Mutating an antibody Fv against BH2164

The target was the BH2164 protein from Bacillaceae.

Target sequence: MNKDFDDKVGYHISVAAHLMRNRHNDYLSTYGLTVAQTKVLSLLARKGDLSQGNLQKKLLIKGSTMNGIIESMLKRELIVKKDNARDKRQKVISLTEKGEELQAILWDNLLAFEEQLMEGFSQEEKQLFLVWIKKVIANLEKGREADGTKATK

Starting Fv, with each chain numbered sequentially: VH: QVQLVQSGAEVKKPGASVKVSCKASGYIFKSSIIHWVRQAPGQGLEWMGRIEFYDGDTKYAPRLQDRVTMTRDTSTSTVYMELSSLRSEDTAVYYCARDLRRYNRSNIGFEYWGQGTTVTVSS VL: DVVMTQSPLSLPVTLGQPASISCKSSQSLLNDNGYNGLNWFQQRPGQSPRRLIYKGSDRSSGVPDRFSGSGSGTDFTLKISRVEAEDVGVYYCMQNVQDPPTFGQGTRLEIK

The two are predicted to dock like this:
């Protein structure tokens, strides 16, 4: 079965992505985190304080699902609700110091995984591999634009 | 809990160099950014520069750029600040402080500080 | 560089009374992420600085409720609702929005 595709780049990318996702999920479970909670942590770390509505839009999920995620993260003291610095009548979601530290731990894990992933590669090989993967991604994004489909990832 | 422990006090002559260490304990450090801040006697706080633990990337205050070098040793969770061509005005307490890497911005930080290292420059 | 200006530079206060320290920045500290990159530090005699407030108004872990930060943009205030003897020291504001990070001159708080 798999031997029929051994010379296909796309097949190997798919296998690698599957293995990486499985390892990521296993890692998150040791911290009692869901993928959804991790995405909220990452988004708040990257974008700063956001309204619950903006988080919902960026995550492309239903309001009821967003409510459940936020309530769970509030209980764990990973986030707080506070007044928007620009408009006190509006509430935003903000990382706590505990949330910031957990995000840093997740980031450190990502860096450690990157080192493991590239084990046995020279620095030059890693750089070239990164260039090639980015070209593949660019080709896939062009195909979506040519078909009139908006790329979303 | 994070602790930053710095090396001991130093007495130096003008023209010498000093190398101060800052060792972290209590967590994984790849996402940490370590800043160096000094304080001359009776004066305020002066930012000297920073180093990122992940890749050793540095940024220095322009006034000190030609005299300061920061390095890190990931195996011992230690950063070093070396200041060369010392002058009497370099007499100060030197602090390390930790920040968390947040992509391309470090808007929160300086939560943890080392105990300080007194460097005295005199003939 | 972003200039941080504190007032007053010397603040004698009667024990149990409130204290207020102003910090003004030469540029807005409201960042692209929607919060103020303004921090307050306390330095007790002979000690390292300790962060009291970050994001303009958020209290760091272990900081007593009598400390509060307010303000936005360019004007910020640190308040101590009831000064205690342990509050003696120098208080600094610091911005971390623009490189390099810059500190105010410091405000020396003393008991009358």
């Amino acid at each position: 079965m798999n031997k029929d595709f051994d010379d296909k780049v796309g097949y190997h990318i798919s296998v690698a992505a599957h293995l990486m996702r499985n390892r990521h999920n296993d890692y998150l479970s040791t911290y009692g985190l869901t993928v959804a909670q991790t995405k909220v942590l990452s988004l708040l770390a990257r974008k700063g304080d956001l309204s619950q509505g903006n988080l919902q839009k960026k995550l492309l999920i239903k309001g009821s699902t967003m409510n459940g995620i936020i309530e769970s993260m509030l209980k764990r003291e990973l986030i707080v609700k506070k007044d928007n610095a620009r408009d006190k009548r509006q509430k935003v979601i903000s990382l706590t110091e505990k949330g910031e530290e957990l995000q840093a731990i997740l980031w450190d894990n990502l860096l450690a995984f990157e080192e493991q992933l590239m084990e046995g590669f020279s620095q030059e090989e890693k750089q070239l591999f990164l260039v090639w993967i980015k070209k593949v991604i660019a080709n896939l994004e062009k195909g979506r634009e040519a078909d009139g489909t908006k790329a979303t990832k | 809990q994070v602790q930053l422990v710095q090396s001991g006090a130093e007495v130096k002559k003008p023209g010498a160099s000093v190398k101060v260490s800052c060792k972290a304990s209590g967590y994984i450090f790849k996402s940490s950014i370590i800043h160096w801040v000094r304080q001359a006697p009776g004066q305020g706080l002066e930012w000297m520069g920073r180093i990122e633990f992940y890749d050793g990337d540095t940024k220095y205050a322009p006034r000190l750029q030609d005299r300061v070098t920061m390095t890190r040793d990931t195996s011992t969770s230690t950063v070093y600040m070396e200041l060369s061509s010392l002058r009497s005005e370099d007499t100060a307490v030197y602090y390390c402080a930790r920040d968390l890497r947040r992509y391309n911005r470090s808007n929160i930080g300086f939560e943890y500080w080392g105990q300080g290292t007194t460097v005295t420059v005199s003939s | 560089d972003v200039v941080m200006t504190q007032s007053p530079l010397s603040l004698p206060v009667t024990l149990g009374q409130p204290a207020s320290i102003s910090c003004k920045s030469s540029q807005s500290l409201l960042n692209d992420n929607g919060y103020n990159g303004l921090n307050w530090f306390q330095q007790r005699p002979g000690q390292s600085p300790r962060r009291l407030i970050y994001k303009g108004s958020d209290r760091s872990s272990g900081v007593p409720d009598r400390f509060s930060g307010s303000g936005s943009g360019t004007d910020f205030t640190l308040k101590i609702s009831r000064v205690e003897a342990e509050d003696v020291g120098v208080y600094y504001c610091m911005q971390n929005v623009q490189d390099p990070p810059t500190f105010g001159q410091g405000t020396r708080l003393e008991i009358k």

All structures and outcomes below are computed predictions, plausible but never checked by measurement.

Round 1 introduced heavy-chain Phe29→Ser and light-chain Asp58→Leu into the starting design. Predicted affinity increased greatly. In CDR-H1, Phe29 had only grazed target Asp108, whereas the small, polar serine formed a hydrogen bond with it. In CDR-L2, position 58 exchanged a salt bridge to target Lys82 for a nonpolar contact with target Val80. Heavy-chain Tyr27 also settled against target Ile105, and light-chain Tyr54 against target Thr96, while heavy-chain Ser31 lost its hydrogen bonds to Asp108. Either mutation could have driven the gain. Both were carried forward in the template, the best design so far, on which each new round was built.

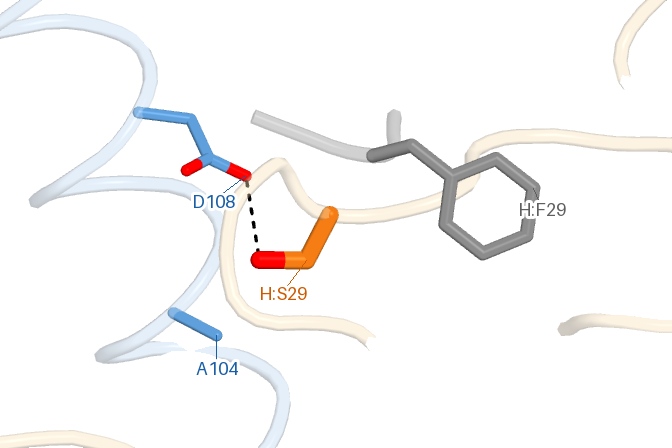
Heavy-chain Phe29→Ser near target Ala104 and Asp108, with the old side chain in gray, the new one in orange and target residues in blue. Dashes in these pictures mark polar contacts in a single prediction; the text follows the consensus of the predictions, so the two can differ.

Round 2 paired heavy-chain Tyr112→Arg with light-chain Tyr54→Ile, and predicted affinity decreased. Position 112, in CDR-H3, hardly reached target Glu101 with either side chain. The framework residue Tyr54 had lain against target Thr96 and Glu97 and hydrogen-bonded to the Glu97 backbone. Isoleucine, shorter and without a hydroxyl, kept only the packing against Glu97. Light-chain Ser60 gained a hydrogen bond to Glu97, but CDR-H1 lost contacts with target Ile105 and Asp108. The losses probably outweighed that gain, and neither mutation was kept.

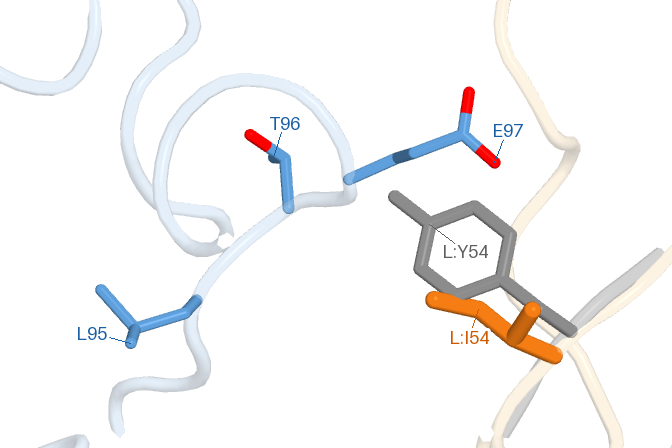
Light-chain Tyr54→Ile beside target Leu95, Thr96 and Glu97.

In round 3, heavy-chain Lys30→His and Leu100→Arg produced a large decrease in predicted affinity. His30 preserved the contacts with target Asp108 but, being shorter and mostly uncharged, lacked lysine's salt bridge to target Glu115. In CDR-H3, Leu100 had rested on target Ala104, while arginine instead formed a salt bridge with target Glu101. A new charge pair may have been poor compensation for a nonpolar contact on this helix, although the two mutations could not be judged separately. The template was retained.

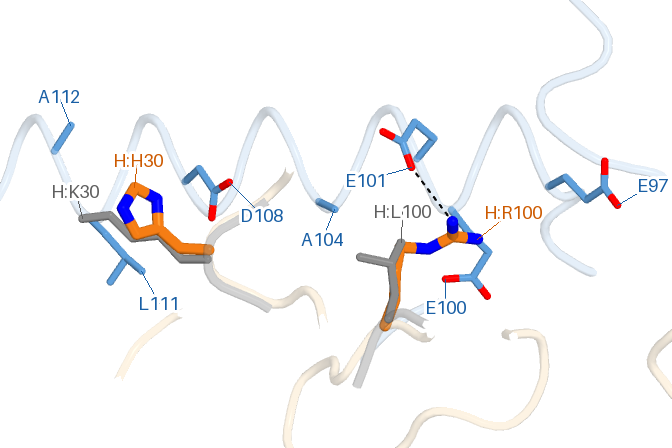
Heavy-chain Leu100→Arg and Lys30→His, with target residues including Glu101, Ala104 and Asp108.

Round 4 tested light-chain Asn33→Leu and Leu58→Phe. Predicted affinity decreased sharply. In CDR-L1, Asn33 had touched target Gly48 and shared a backbone-to-backbone hydrogen bond with target Asp49. Leucine contacted both Lys47 and Gly48 of the target but lost that bond, suggesting a shift in the loop. The bulkier Phe58 left target Val80 for Lys82 and Ser94. Light-chain Tyr35 gained hydrogen bonds to Asp49, but links to target Arg86, Thr96 and Glu115 disappeared elsewhere. Both mutations were discarded.

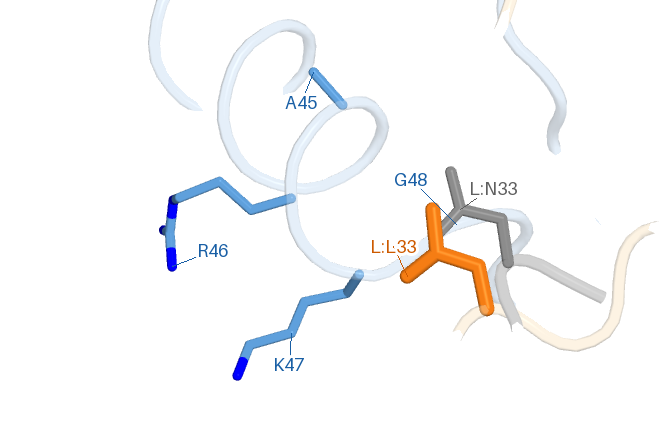
Light-chain Asn33→Leu alongside target Ala45, Arg46, Lys47 and Gly48.

Heavy-chain Tyr27→His and Arg105→Glu followed in round 5, with a large decrease in predicted affinity. Tyr27 had packed against target Ile105 and Asp108 and hydrogen-bonded to the latter, and Arg105 in CDR-H3 had bonded to the backbone of target Ala45. Neither replacement held a lasting contact. Histidine probably lacked the reach of tyrosine, and a glutamate side chain had no hydrogen to donate to a backbone carbonyl. The template stayed as it was.

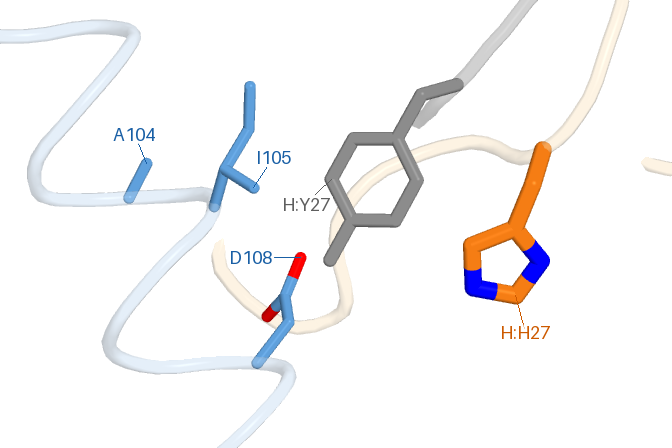
Heavy-chain Tyr27→His near target Ala104, Ile105 and Asp108.

Round 6 combined heavy-chain Leu100→His with light-chain Ser60→Lys. Predicted affinity decreased greatly, and the pair was dropped. In the template, Leu100 lay against target Ala104, and Ser60 in CDR-L2 only brushed target Glu97. The mutant could not be placed reliably on the target, so its contacts offered no explanation. As in round 3, however, a steep decline accompanied a more polar residue at heavy-chain position 100.

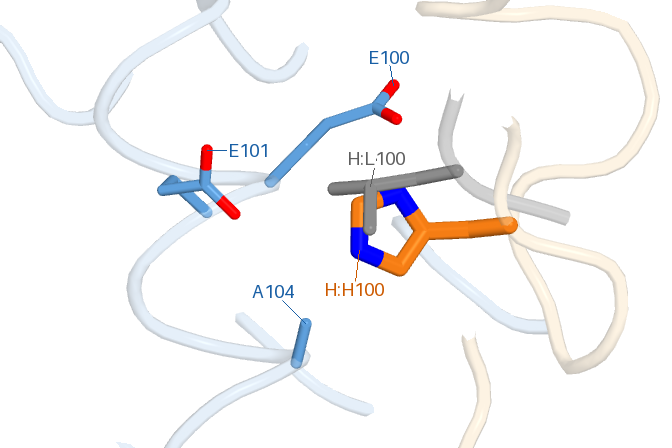
Heavy-chain Leu100→His with target Glu100, Glu101 and Ala104.

With light-chain Asn31→Ser and Tyr54→Arg in round 7, predicted affinity decreased. Position 31 kept its hydrogen bond to target Arg86, which it made through its backbone. Arg54 still lay against target Glu97, but lost the Thr96 contact and bonded to the target backbone at Leu95 instead of Glu97. Neighboring light-chain Lys55 lost its own bond to Leu95, while light-chain Ser60 gained one to Glu97. Together with round 2, this suggested that tyrosine's ring and hydroxyl suited this stretch of the target. Neither mutation was adopted.

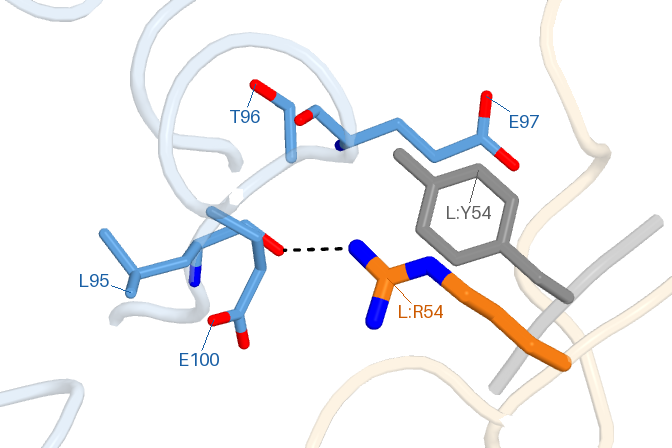
Light-chain Tyr54→Arg beside target Leu95, Thr96, Glu97 and Glu100.

Round 8 made heavy-chain Ser31→Tyr and light-chain Gly34→Ser, which decreased predicted affinity. Both original residues had only skimmed the target. Tyr31 now packed against target Trp107 and Leu111, Ser34 hydrogen-bonded to target Arg86, and light-chain Asn33 reached target Lys47. These added contacts did not explain the decrease. One possibility was that CDR-L1 needed the backbone freedom of glycine. The template was left unchanged.

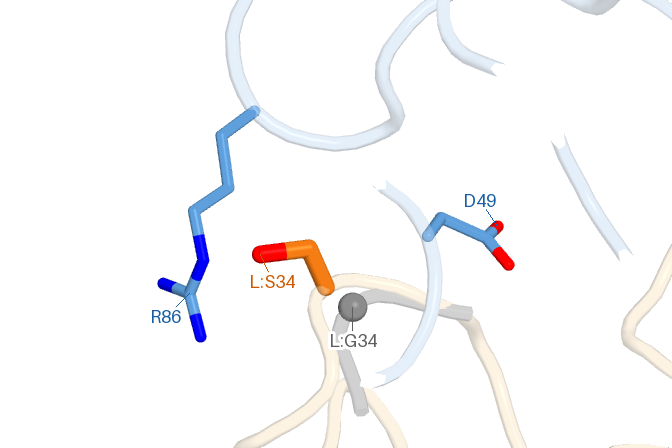
Light-chain Gly34→Ser near target Asp49 and Arg86.

In round 9, heavy-chain Tyr103→Gln and light-chain Asn33→Asp left predicted affinity about the same. Tyr103 in CDR-H3 had covered target Ala45 and Arg46. Glutamine contacted target Trp107 instead, and heavy-chain Arg102 picked up a contact with Ala45, perhaps compensating. Asp33, similar in shape to asparagine, retained the contact with target Gly48 and the backbone bond to Asp49. Heavy-chain Lys30 lost its salt bridge to target Glu115, suggesting that this bridge was not essential. With no gain, the mutations were not carried forward.

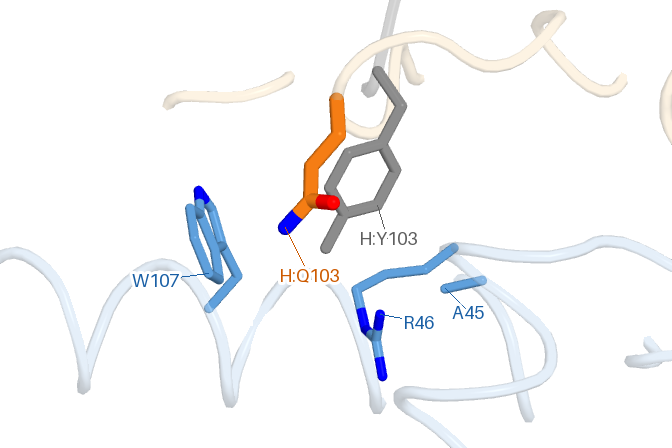
Heavy-chain Tyr103→Gln among target Ala45, Arg46 and Trp107.

Round 10 brought heavy-chain Arg105→Tyr and light-chain Asn31→Asp. The result was a large decrease in predicted affinity. Tyr105 lost the bond to the backbone of target Ala45 and found no stable partner, as glutamate had found none in round 5. Asp31 kept its backbone bond to target Arg86, but nearby light-chain Asn33 lost its bond to target Asp49. Either loss could have mattered, and the template was retained.

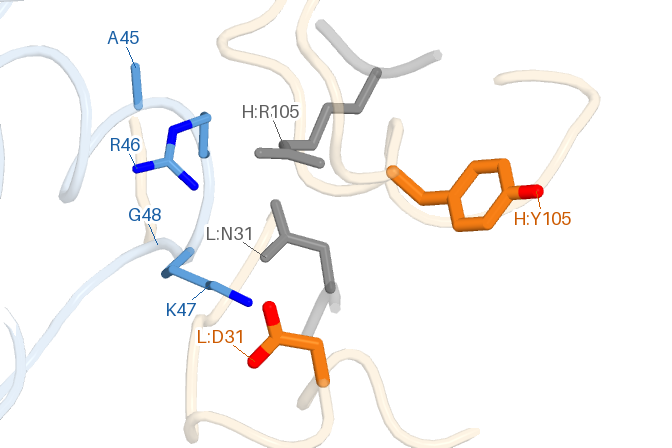
Heavy-chain Arg105→Tyr and light-chain Asn31→Asp, with target Ala45, Arg46, Lys47 and Gly48.

After heavy-chain Ser29→Lys and Glu111→Ala in round 11, predicted affinity was essentially unchanged. Lys29 traded serine's hydrogen bond to target Asp108 for a salt bridge with Glu101 and packing against Ala104 and Ile105, while heavy-chain Tyr27 lost its own contact with Ile105. In CDR-H3, Ala111 made no lasting contact but removed a negative charge close to target Glu97 and Glu101. Gains and losses may have cancelled, and serine did not appear indispensable at position 29. Neither mutation entered the template.

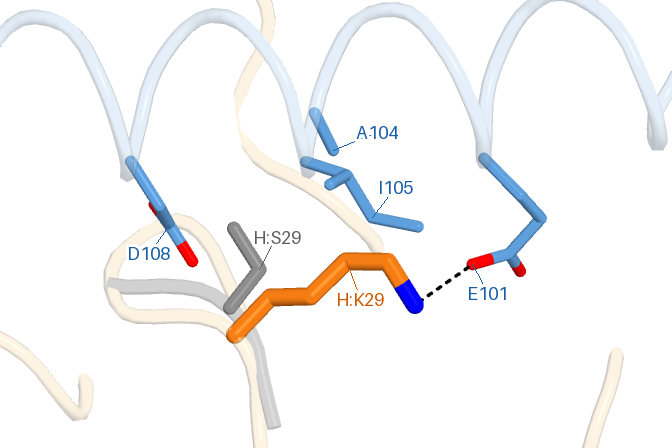
Heavy-chain Ser29→Lys near target Glu101, Ala104, Ile105 and Asp108.

Round 12 tested heavy-chain Lys30→Arg and Ser31→Phe, and predicted affinity held roughly level. Arg30 kept the salt bridge to target Glu115, engaged Asp108 through a salt bridge in place of the earlier backbone bond, and touched Leu111. Phe31 lay against target Trp107 and Leu111, where serine had contributed little. Meanwhile, heavy-chain Arg102 lost its salt bridge to target Glu100. As in round 8, covering this hydrophobic patch came with no net benefit, and the pair was set aside.

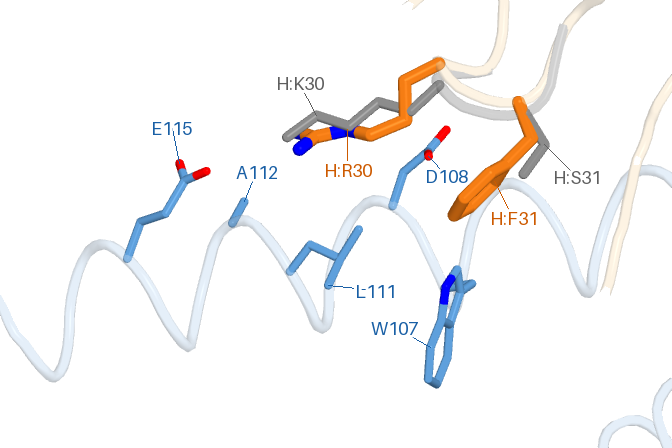
Heavy-chain Lys30→Arg and Ser31→Phe, with target residues including Trp107, Asp108, Leu111 and Glu115.

Round 13 combined heavy-chain Arg102→Ser with light-chain Leu58→Asp. Predicted affinity decreased steeply. Arg102 had paired its charge with target Glu100 and laid its long side chain against Ala104 and Trp107, whereas serine scarcely reached Glu100. Asp58 restored the original salt bridge to target Lys82 at the expense of the Val80 contact. The light chain also lost its backbone bond with target Asp49 and contacts with Leu95 and Thr96. The result was consistent with roles for both Arg102 and Leu58, without isolating either, and the template kept both.

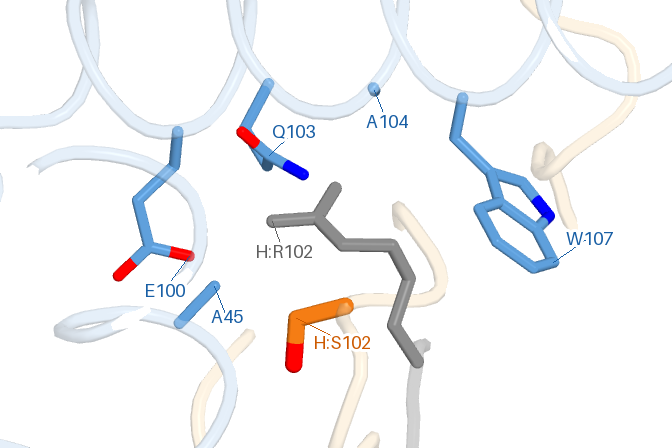
Heavy-chain Arg102→Ser among target Ala45, Glu100, Gln103, Ala104 and Trp107.

Heavy-chain Arg98→Ser and light-chain Leu30→Ala, made in round 14, decreased predicted affinity. Ser98, at the base of CDR-H3, could not replace arginine's salt bridge to target Glu101, and Ala30 in CDR-L1 gave up most of leucine's contact with target Arg86. New hydrogen bonds formed elsewhere to target Lys47, Ala85 and Glu101, but heavy-chain Arg102 lost its bridge to Glu100 and light-chain Asn33 its bond to Asp49. The rearrangement apparently did not make up for the shortened side chains, and both mutations were dropped.

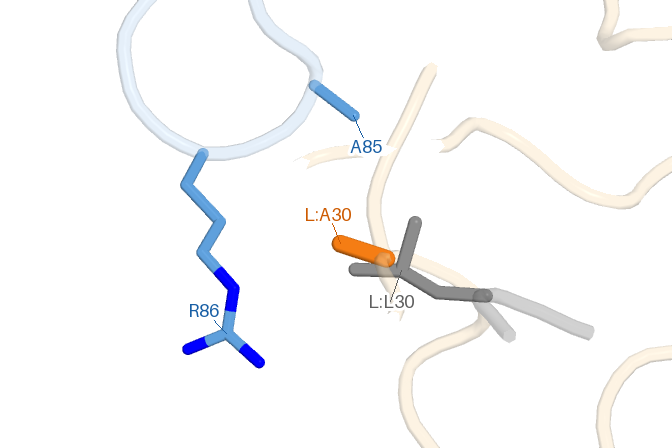
Light-chain Leu30→Ala beside target Ala85 and Arg86.

Round 15 introduced heavy-chain Asn104→Gly and light-chain Asn33→Tyr. Predicted affinity increased. Tyr33 extended the packing from target Gly48 to Lys47, as leucine had in round 4, but also preserved the backbone bond to Asp49. Light-chain Lys55 lost a hydrogen bond to target Ser94. Position 104 had no lasting target contact before or after, so any benefit from glycine was probably indirect, through the shape of CDR-H3. The tyrosine offered the more visible explanation, but was not tested alone. Both mutations joined the template.

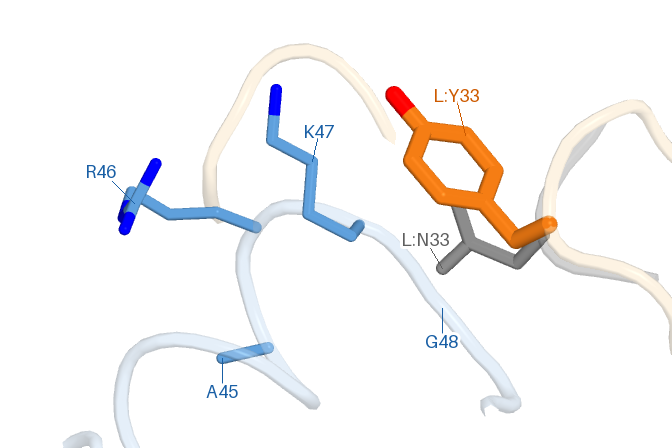
Light-chain Asn33→Tyr alongside target Ala45, Arg46, Lys47 and Gly48.

This template was the best design overall, carrying heavy-chain Phe29→Ser and Asn104→Gly with light-chain Asn33→Tyr and Asp58→Leu. Its predicted affinity was far higher than that of the starting Fv, although confidence in the modelled interface was only moderate.

Final Fv: VH: QVQLVQSGAEVKKPGASVKVSCKASGYISKSSIIHWVRQAPGQGLEWMGRIEFYDGDTKYAPRLQDRVTMTRDTSTSTVYMELSSLRSEDTAVYYCARDLRRYGRSNIGFEYWGQGTTVTVSS VL: DVVMTQSPLSLPVTLGQPASISCKSSQSLLNDYGYNGLNWFQQRPGQSPRRLIYKGSLRSSGVPDRFSGSGSGTDFTLKISRVEAEDVGVYYCMQNVQDPPTFGQGTRLEIK

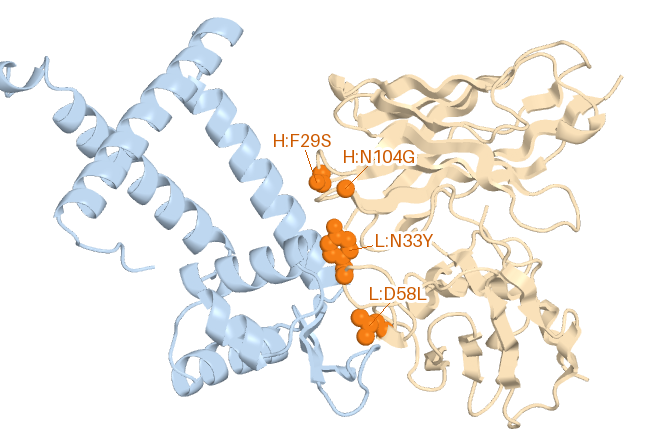
The whole final complex, with the target in pale blue, the Fv in pale orange and side chains that differ from the start as orange spheres.

Along the target's acidic helix, from Glu97 to Glu115, the predictions favored a mixture of positive charges, hydrogen-bond donors and nonpolar packing. In the heavy chain, this meant Arg98 and Arg102 opposite target Glu101 and Glu100, a nonpolar Leu100 over Ala104, and Tyr27, Ser29 and Lys30 around Asp108. Lysine at position 29 and arginine at position 30 were tolerated in the pairs tested. Heavy-chain Arg105 and light-chain Tyr54 were favored as side chains able to bond to the target backbone, at Ala45 and Glu97 respectively. Elsewhere in the light chain, the predictions favored Leu58 against target Val80, Leu30 against Arg86, and a Tyr33 that covered Lys47 and Gly48 while keeping the backbone bond to Asp49.

The predictions disfavored designs with a polar residue at heavy-chain position 100, with replacements for heavy-chain Tyr27, the three CDR-H3 arginines just named or light-chain Tyr54, or with aspartate or phenylalanine at light-chain position 58. Every round that broke the backbone bond between light-chain position 33 and target Asp49 decreased predicted affinity, and extra salt bridges or aromatic contacts did not reliably increase it. Because all mutations were made in pairs, these preferences for individual residues remained inferences.